The target was the divalent-cation tolerance protein CutA from Acidobacteriota.

Target sequence: MAELEPISLIVTSVGTETQAVEISEELVHRGLATCVNIVPCLRSIYRWKGKVCSDSEYLLLIKTRSALFQQVAEAIRELHSYELPEILEFSVTGAEENFHRWVVEMATGAFQTPDALEELPQYD

Starting nanobody, numbered sequentially along the chain: QVQLVESGGGLVQPGGRLRLSCAASGFTDDIRSMQWYRQSPGTERELVAAIILRSGFTDYGDSVKGRFTISRDNAKTTVYLEMNSLKPEDTATYYCSARQRGDLYWGRGTQVTVSS

Modelled complex:
């Protein structure tokens, strides 16, 4: 049986919900991500210009094929308002088989076509 | 060249209604989202409403939720702000903005004044 491709969790953060949704929808539309979770109420603490700063942000948890990381990173840099956006990749060491297959099948690397997606089982 | 033109501002009594429009023109790439901001003298510009043009997802500032509605006309790349139950604290210059790739573009603004 064919071995499933490796999948990754990619994380980035943004300052507004609108940007979080915009980036998430674009990644899915381009076939660069299967699923993106948007986690609100992120408190970001960092040092800038000699001060410790505190911001409210949104965390994006992006699930996709590991092979697509560079394309995801490029899309995030294109869409993100920050000069230096956080973009981190974490290898997924284990995933339930049906979910793993869904991630691989939906992360095509190409813009989604509605008719092709309608041929696949709907997943909640 | 992107140009954003606001219209529909004016003087209205408390409890009144207004509809703002923002027409975008001169762009060659897709505009991804459009927003309304407002600013009173001596304050920072604050987000009022935002819409993602592809999906229609909307978001609102806390002070206007339930009173204001943003909407779009995709055929003309125009967004609207329906403002209901207006209060004196809604008095401000309202600015339209558009995000293209990572960049924000701004209109000149339209004045809304809520006064008895």
């Amino acid at each position: 049986m064919a071995e499933l491709e490796p999948i990754s969790l990619i994380v980035t953060s943004v300052g507004t919900e609108t940007q979080a949704v915009e980036i998430s929808e674009e990644l899915v539309h381009r076939g660069l991500a299967t699923c993106v979770n948007i986690v609100p109420c992120l408190r970001s603490i960092y040092r800038w210009k000699g001060k410790v700063c505190s911001d409210s942000e949104y965390l994006l948890l992006i699930k996709t094929r590991s092979a697509l990381f560079q394309q995801v990173a490029e899309a995030i840099r294109e869409l993100h308002s920050y000069e230096l956006p956080e973009i981190l990749e974490f290898s997924v060491t284990g995933a339930e088989e049906n979910f793993h297959r869904w991630v691989v099948e939906m992360a095509t690397g190409a813009f989604q076509t509605p008719d092709a997606l309608e041929e696949l089982p709907q997943y909640d | 060249q992107v140009q954003l033109v606001e219209s529909g501002g004016g003087l209205v009594q408390p409890g009144g209604r207004l509809r703002l429009s923002c027409a975008a023109s001169g762009f060659t790439d897709d505009i991804r989202s459009m927003q309304w901001y407002r600013q009173s003298p001596g304050t920072e510009r604050e987000l009022v409403a935002a819409i993602i043009l592809r999906s229609g997802f909307t978001d609102y500032g806390d002070s206007v939720k339930g009173r204001f509605t943003i909407s779009r006309d995709n055929a003309k790349t125009t967004v609207y702000l329906e403002m209901n139950s207006l209060k004196p604290e809604d008095t401000a210059t309202y600015y339209c903005s558009a995000r293209q790739r990572g960049d924000l573009y701004w209109g000149r603004g339209t004045q809304v004044t809520v006064s008895s």

All structures and changes in binding described here were computed, and none was checked by experiment.

The first candidate carried D29→E in CDR1 and R101→Q in CDR3. The binder's D29 had no steady contact, while its R101 formed a salt bridge with the target's E78. This candidate was predicted to bind more weakly, and it had no reliable pose. Losing the salt bridge may have been the cost, and the starting design remained the running best.

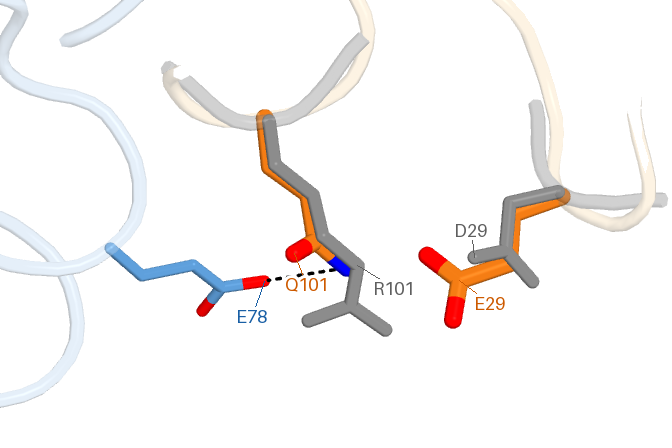
R101→Q and D29→E with the target's E78; in close-ups, old side chains are gray, new ones orange and target residues blue. Only one of the repeated predictions is pictured each time, with dashes for its possible hydrogen bonds; the description keeps to bonds found in a majority of the models.

Next came S33→T and Q35→H in CDR1, with F57→L in CDR2. S33 had grazed the target's E22, Q35 had no steady partner, and F57 had rested on the target's E17 and V21. Computed binding went up sharply, and this became the running best.

The pose shifted. T33 now packed against the target's E22, H35 hydrogen-bonded to the same glutamate, and L57 lay against the target's E17 and T18. The binder's D59 gained a hydrogen bond to the backbone of that T18, and its R32 traded contact with the target's L79 for H29, leaving the like-charged R30 behind. A better hold on E22 plausibly helped, although no single mutation could be credited.

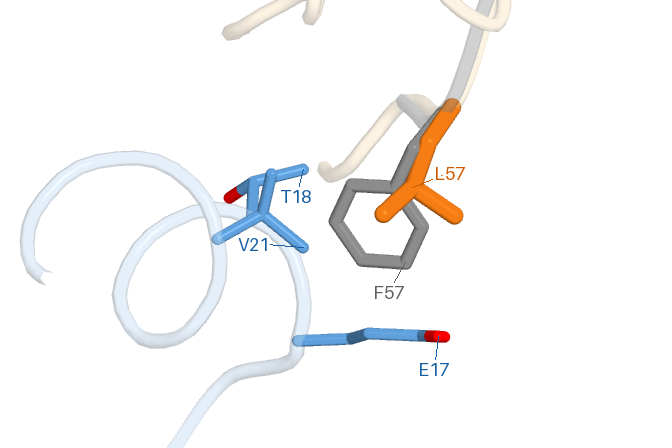
F57→L with the target's E17, T18 and V21, the old binder overlaid on the new pose.

The third candidate combined D29→S, R32→N and L57→F. D29 had brushed the target's H29 and P114, R32 had paired with its E26 and leaned on H29, and L57 had covered its E17 and T18. The result was expected to be a much weaker binder. N32 touched the target's E22 instead, S29 had no steady contact, and F57 returned to the target's E17 and V21. As the pose moved, T33 and H35 lost their grip on E22, which, with the missing salt bridge, probably explained the drop.

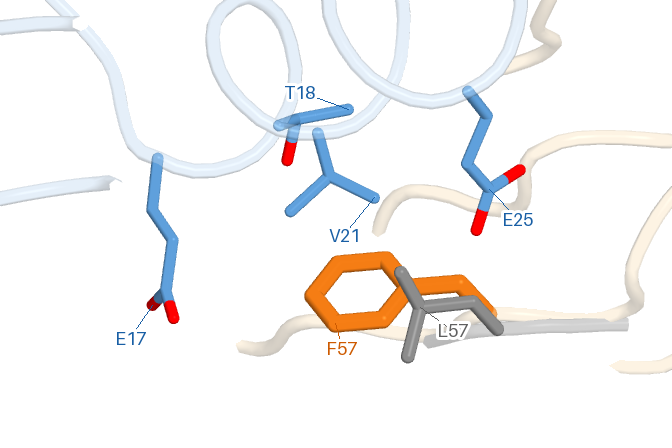
L57→F with the target's E17, T18, V21 and E25, the old binder overlaid on the new pose.

D29→E and R101→Q were then tried on the running best, together with D103→E in CDR3. Here D29 only skimmed the target's H29 and P114, R101 lay against its F111, and D103 had no steady partner. The trio was predicted to boost binding and was carried forward.

The binder's E29, one carbon longer than aspartate, packed against the target's H29 and hydrogen-bonded to it. Q101 kept the F111 contact, and E103 remained without a partner. The contrast with the first candidate suggested that context mattered: in this pose, R101 had no salt bridge to lose.

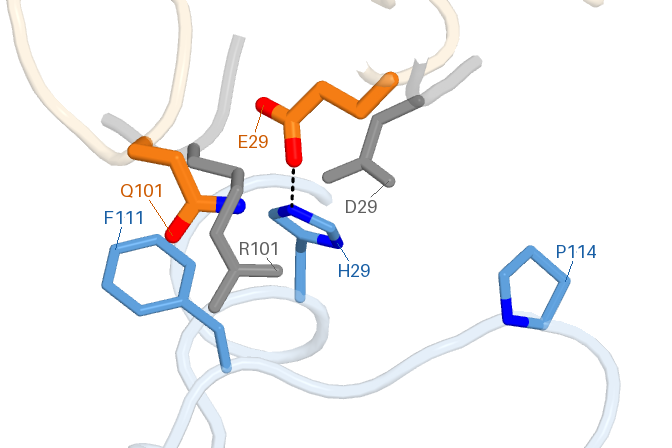
D29→E and R101→Q with the target's H29, F111 and P114.

The fifth candidate introduced R32→Y and, in CDR2, A50→N. R32 had a salt bridge to the target's E26 and both packed and hydrogen-bonded with its H29, while A50 just reached its T18. Predicted binding fell steeply, and no dependable pose emerged. Tyrosine could not supply the positive charge that E26 presumably favored.

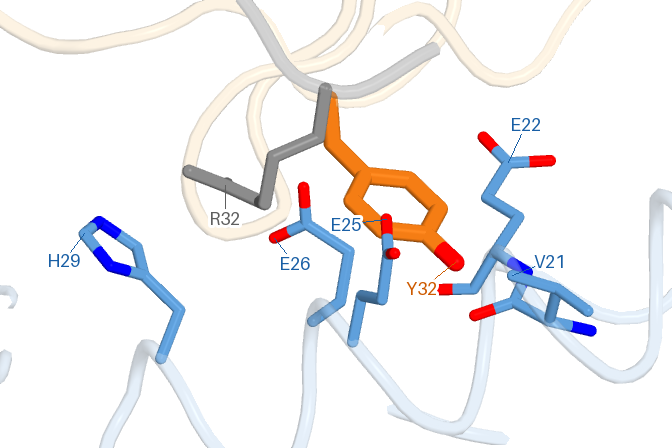
R32→Y overlaid on the earlier pose, near the target's E22, E25, E26 and H29.

The same two binder residues, with the same contacts, were next changed by R32→D and A50→H. This pair was predicted to be very harmful, again leaving the pose uncertain. Aspartate would have brought negative charge to an acidic helix, and histidine may have crowded the target's T18.

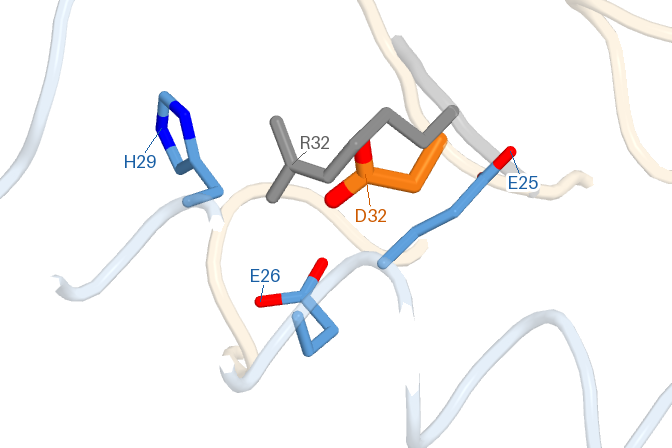
R32→D overlaid on the earlier pose, near the target's E25, E26 and H29.

H35→Q and Q101→R restored two starting residues. H35 had been hydrogen-bonded to the target's E22, and Q101 had rested on its F111. This candidate was predicted to bind far more weakly. R101 still met F111, but Q35 hardly reached E22, and the binder's E29 stopped packing on the target's H29. The lost hydrogen bond seemed the likelier cause, since R101 had served in the second candidate.

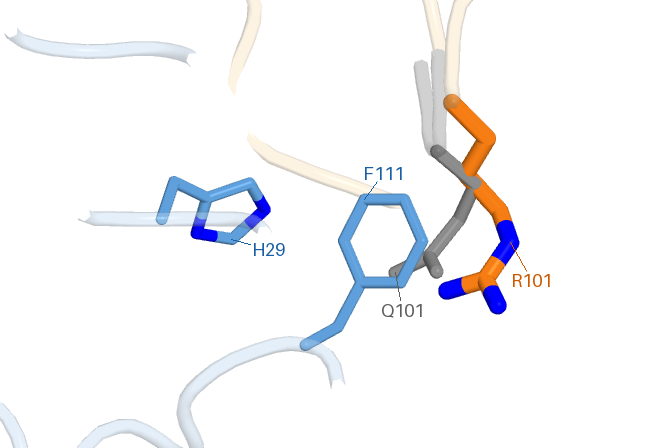
Q101→R with the target's H29 and F111.

The eighth candidate changed CDR2 with T58→S and D59→T. T58 had only grazed the target's T18, whereas D59 packed against the target's T16 and T18 and hydrogen-bonded to both the side chain and backbone of T18. Computed binding went down a long way, with no settled pose. Threonine probably could not reproduce the carboxylate's paired hydrogen bonds.

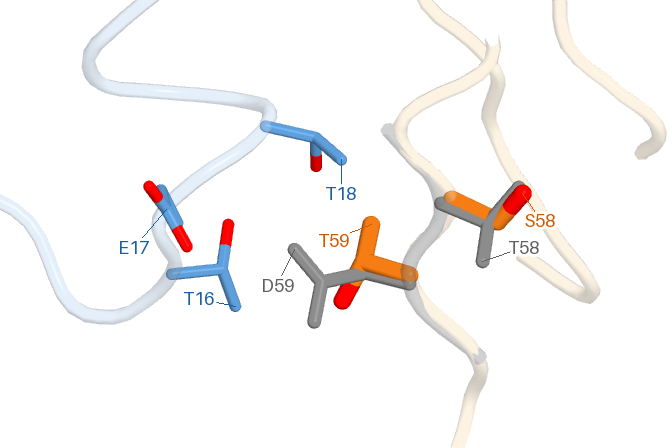
D59→T and T58→S overlaid on the earlier pose, near the target's T16, E17 and T18.

Then came I52→V and L57→Y in CDR2, with G102→W in CDR3. I52 had spanned the target's T18, V21 and E22, L57 had covered its E17 and T18, and G102 had lightly touched its R30, E78 and F111. Together they were predicted to diminish binding greatly, and the binder could not be placed with confidence. Valine may have left a gap, while the two aromatic rings may have needed too much room.

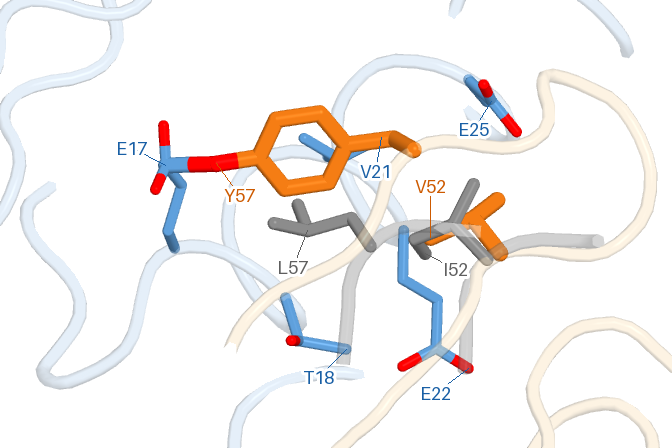
I52→V and L57→Y with the target's E17, T18, V21, E22 and E25.

In the tenth candidate, the mutations were T33→I, A50→M and T58→N. T33 had packed against the target's E22, and the other two had slight contact with its T18. It was expected to be a far weaker binder and lacked a reliable pose. Extra bulk at positions 33 and 50 may have held the binder off the helix.

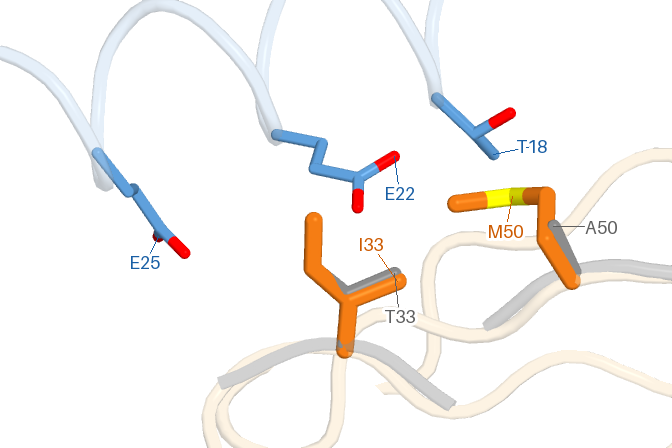
T33→I and A50→M overlaid on the earlier pose, near the target's T18, E22 and E25.

I52→S, L57→K and T58→D all lay in CDR2, where the old residues together touched the target's E17, T18, V21 and E22. Computed binding dropped heavily, and no clear pose was found. Replacing two hydrophobic side chains with polar ones probably removed useful packing, which even a lysine near the acidic E17 did not offset.

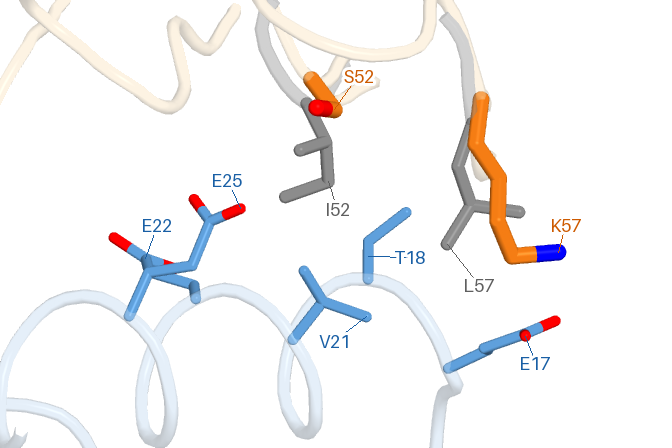
L57→K and I52→S overlaid on the earlier pose, near the target's E17, T18, V21 and E22.

The twelfth candidate carried E29→D, L57→I and, in CDR3, R99→Y. The binder's E29 had held the target's H29, and L57 had lain on its E17 and T18. R99 had packed against the target's E78 and L79 and formed a salt bridge with E78, despite the nearby positive R30. The set was predicted to be strongly harmful, with no trustworthy pose. The two conservative swaps may have mattered, but losing the salt bridge was the most obvious chemical cost.

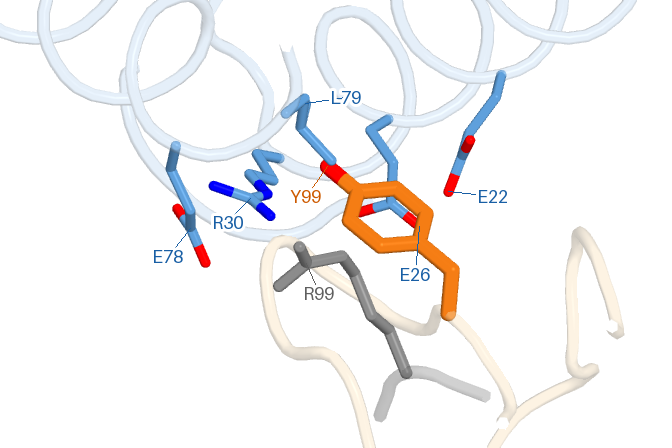
R99→Y overlaid on the earlier pose, near the target's R30, E78 and L79.

L57→N, D59→S and R99→H followed. L57 and D59 had gripped the target around T18, and R99 had paired with its E78. This candidate was predicted to bind much more weakly, and its pose was unresolved. It probably weakened two anchors at once, as serine lacked the carboxylate and histidine was shorter than arginine and mostly neutral.

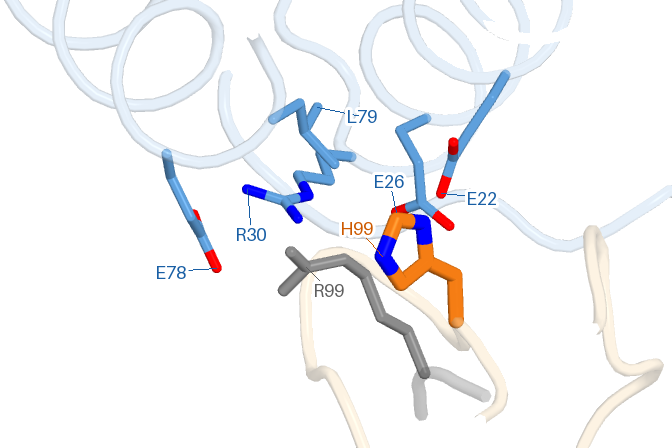
R99→H overlaid on the earlier pose, near the target's R30, E78 and L79.

Another candidate paired L57→K with T58→I, altering the leucine on the target's E17 and T18 and the threonine that skimmed T18. Predicted binding went down markedly, without a convincing pose. Lysine again brought no rescue, suggesting that shape counted for more than charge at position 57, although position 58 had changed both times.

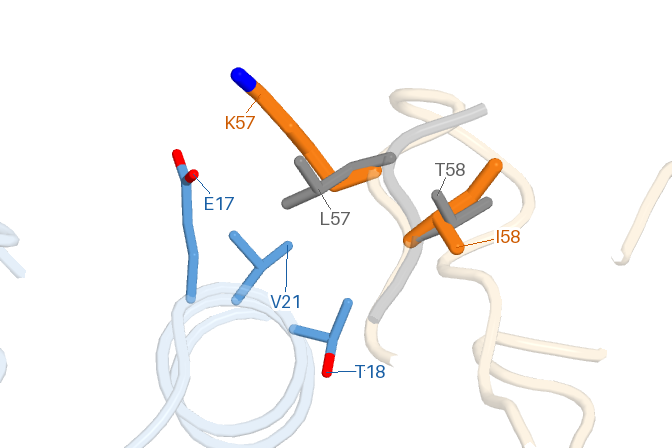
L57→K and T58→I overlaid on the earlier pose, near the target's E17, T18 and V21.

The fifteenth candidate made E29→S, T33→K and I52→R. The binder's E29 had bonded to the target's H29, T33 had touched its E22, and I52 had covered its T18, V21 and E22. A much weaker binder was expected, and no firm pose appeared. Positive charge might seem suited to this acidic surface, but long side chains probably fitted poorly where compact ones had packed.

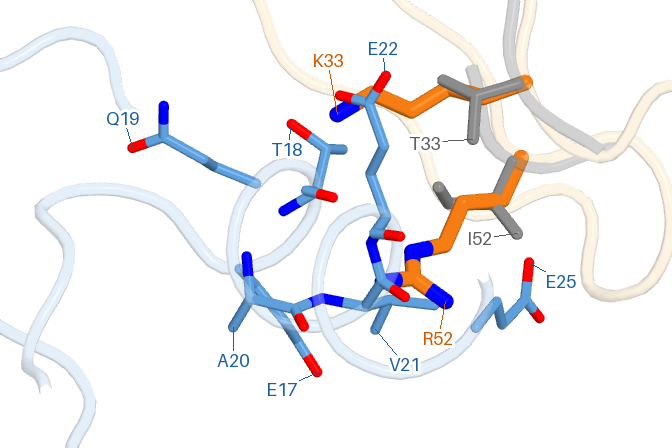
I52→R and T33→K overlaid on the earlier pose, near the target's T18, V21, E22 and E25.

M34→A in CDR1 and Q100→D in CDR3 changed two residues with no steady target contact. This candidate was predicted to bind more tightly and became the running best. Neither new residue gained a partner, and the binder's Q101 lost its contact with the target's F111, so the contacts did not explain the gain.

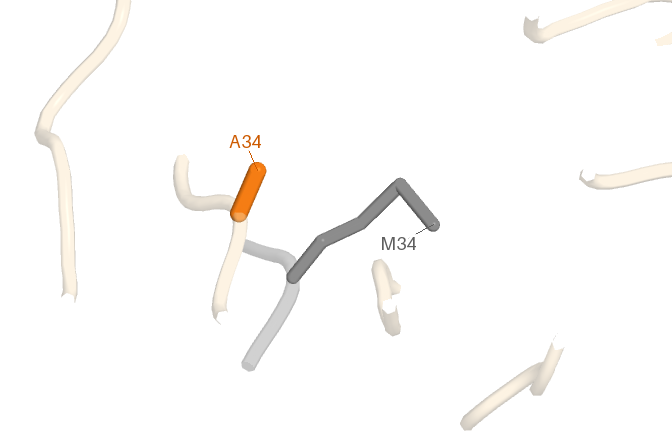
M34→A, with no target residue close enough to be drawn.

On that background came R32→I and I52→F. R32 had engaged the target's E26 and H29, and I52 had sat against its T18, V21 and E22. The mutations were predicted to diminish binding severely, leaving no credible pose. Isoleucine could make neither of arginine's polar bonds, and phenylalanine may have been too large for position 52.

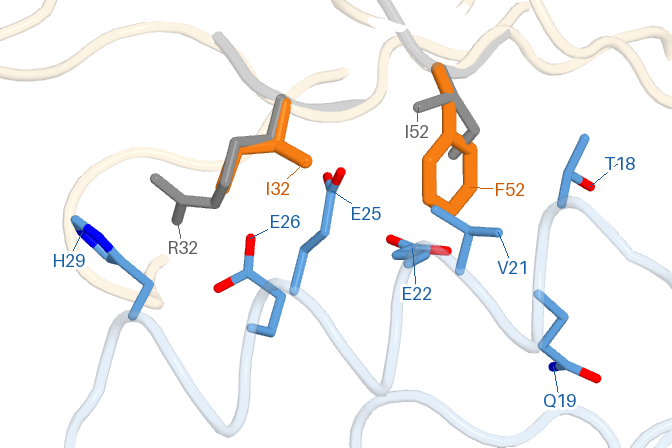
I52→F and R32→I overlaid on the earlier pose, near the target's T18, V21, E22, E26 and H29.

The eighteenth candidate combined E29→R, R99→H and G102→R. The binder's E29 had held the target's H29, R99 had bridged to its E78, and G102 had brushed its R30 and E78. Computed binding fell sharply, and the pose was uncertain. Beyond the likely loss of the salt bridge, an arginine at position 102 may have been repelled by the target's R30.

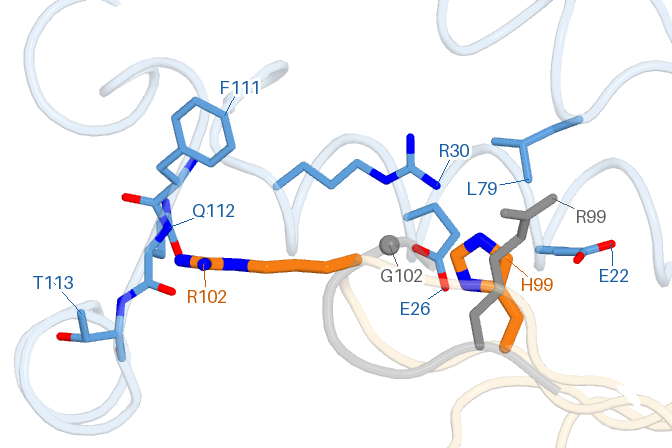
R99→H and G102→R overlaid on the earlier pose, near the target's R30, L79 and F111.

D59→L and R99→Y replaced the aspartate hydrogen-bonded to the target's T18 and the arginine paired with its E78. They were predicted to be very harmful, and no reliable pose remained. Leucine's side chain could not accept hydrogen bonds and tyrosine carried no charge, so both anchors were probably lost.

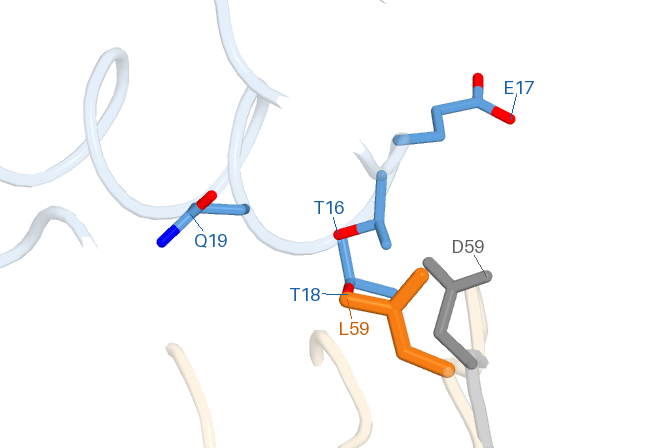
D59→L overlaid on the earlier pose, near the target's T16, E17 and T18.

The best design overall was the sixteenth candidate, which had a confidently modelled interface and was predicted to bind far more tightly than the start. It carried D29→E, S33→T, M34→A, Q35→H, F57→L, Q100→D, R101→Q and D103→E.

Final sequence: QVQLVESGGGLVQPGGRLRLSCAASGFTEDIRTAHWYRQSPGTERELVAAIILRSGLTDYGDSVKGRFTISRDNAKTTVYLEMNSLKPEDTATYYCSARDQGELYWGRGTQVTVSS

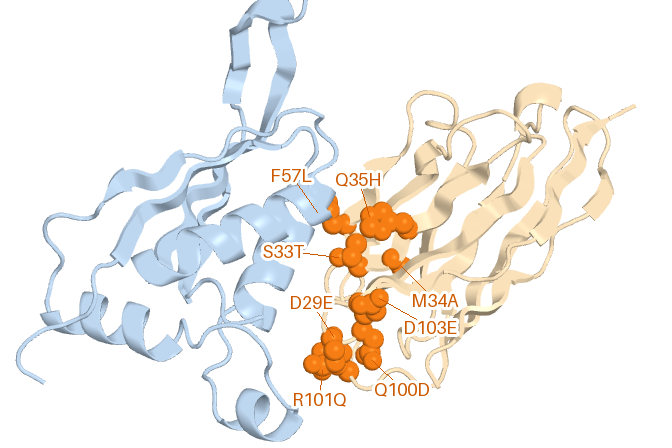
The whole final complex, with the target pale blue, the binder pale orange and side chains that differ from the start as orange spheres.

On this largely helical, acidic face of CutA, the predictions favored arginines at binder positions 32 and 99, paired with the target's E26 and E78. They favored a glutamate at binder position 29 to reach the target's H29, threonine at 33 and histidine at 35 to hold its E22, and aspartate at 59 to hydrogen-bond with its T18. Medium-sized aliphatic side chains, isoleucine at 52 and leucine at 57, suited the target's surface from E17 to E22.

The predictions went against candidates that removed those arginines or polar bonds, enlarged the binder's small A50 or G102, or put long positive side chains at its packing positions. Because every candidate changed several residues, these preferences were inferences from combinations.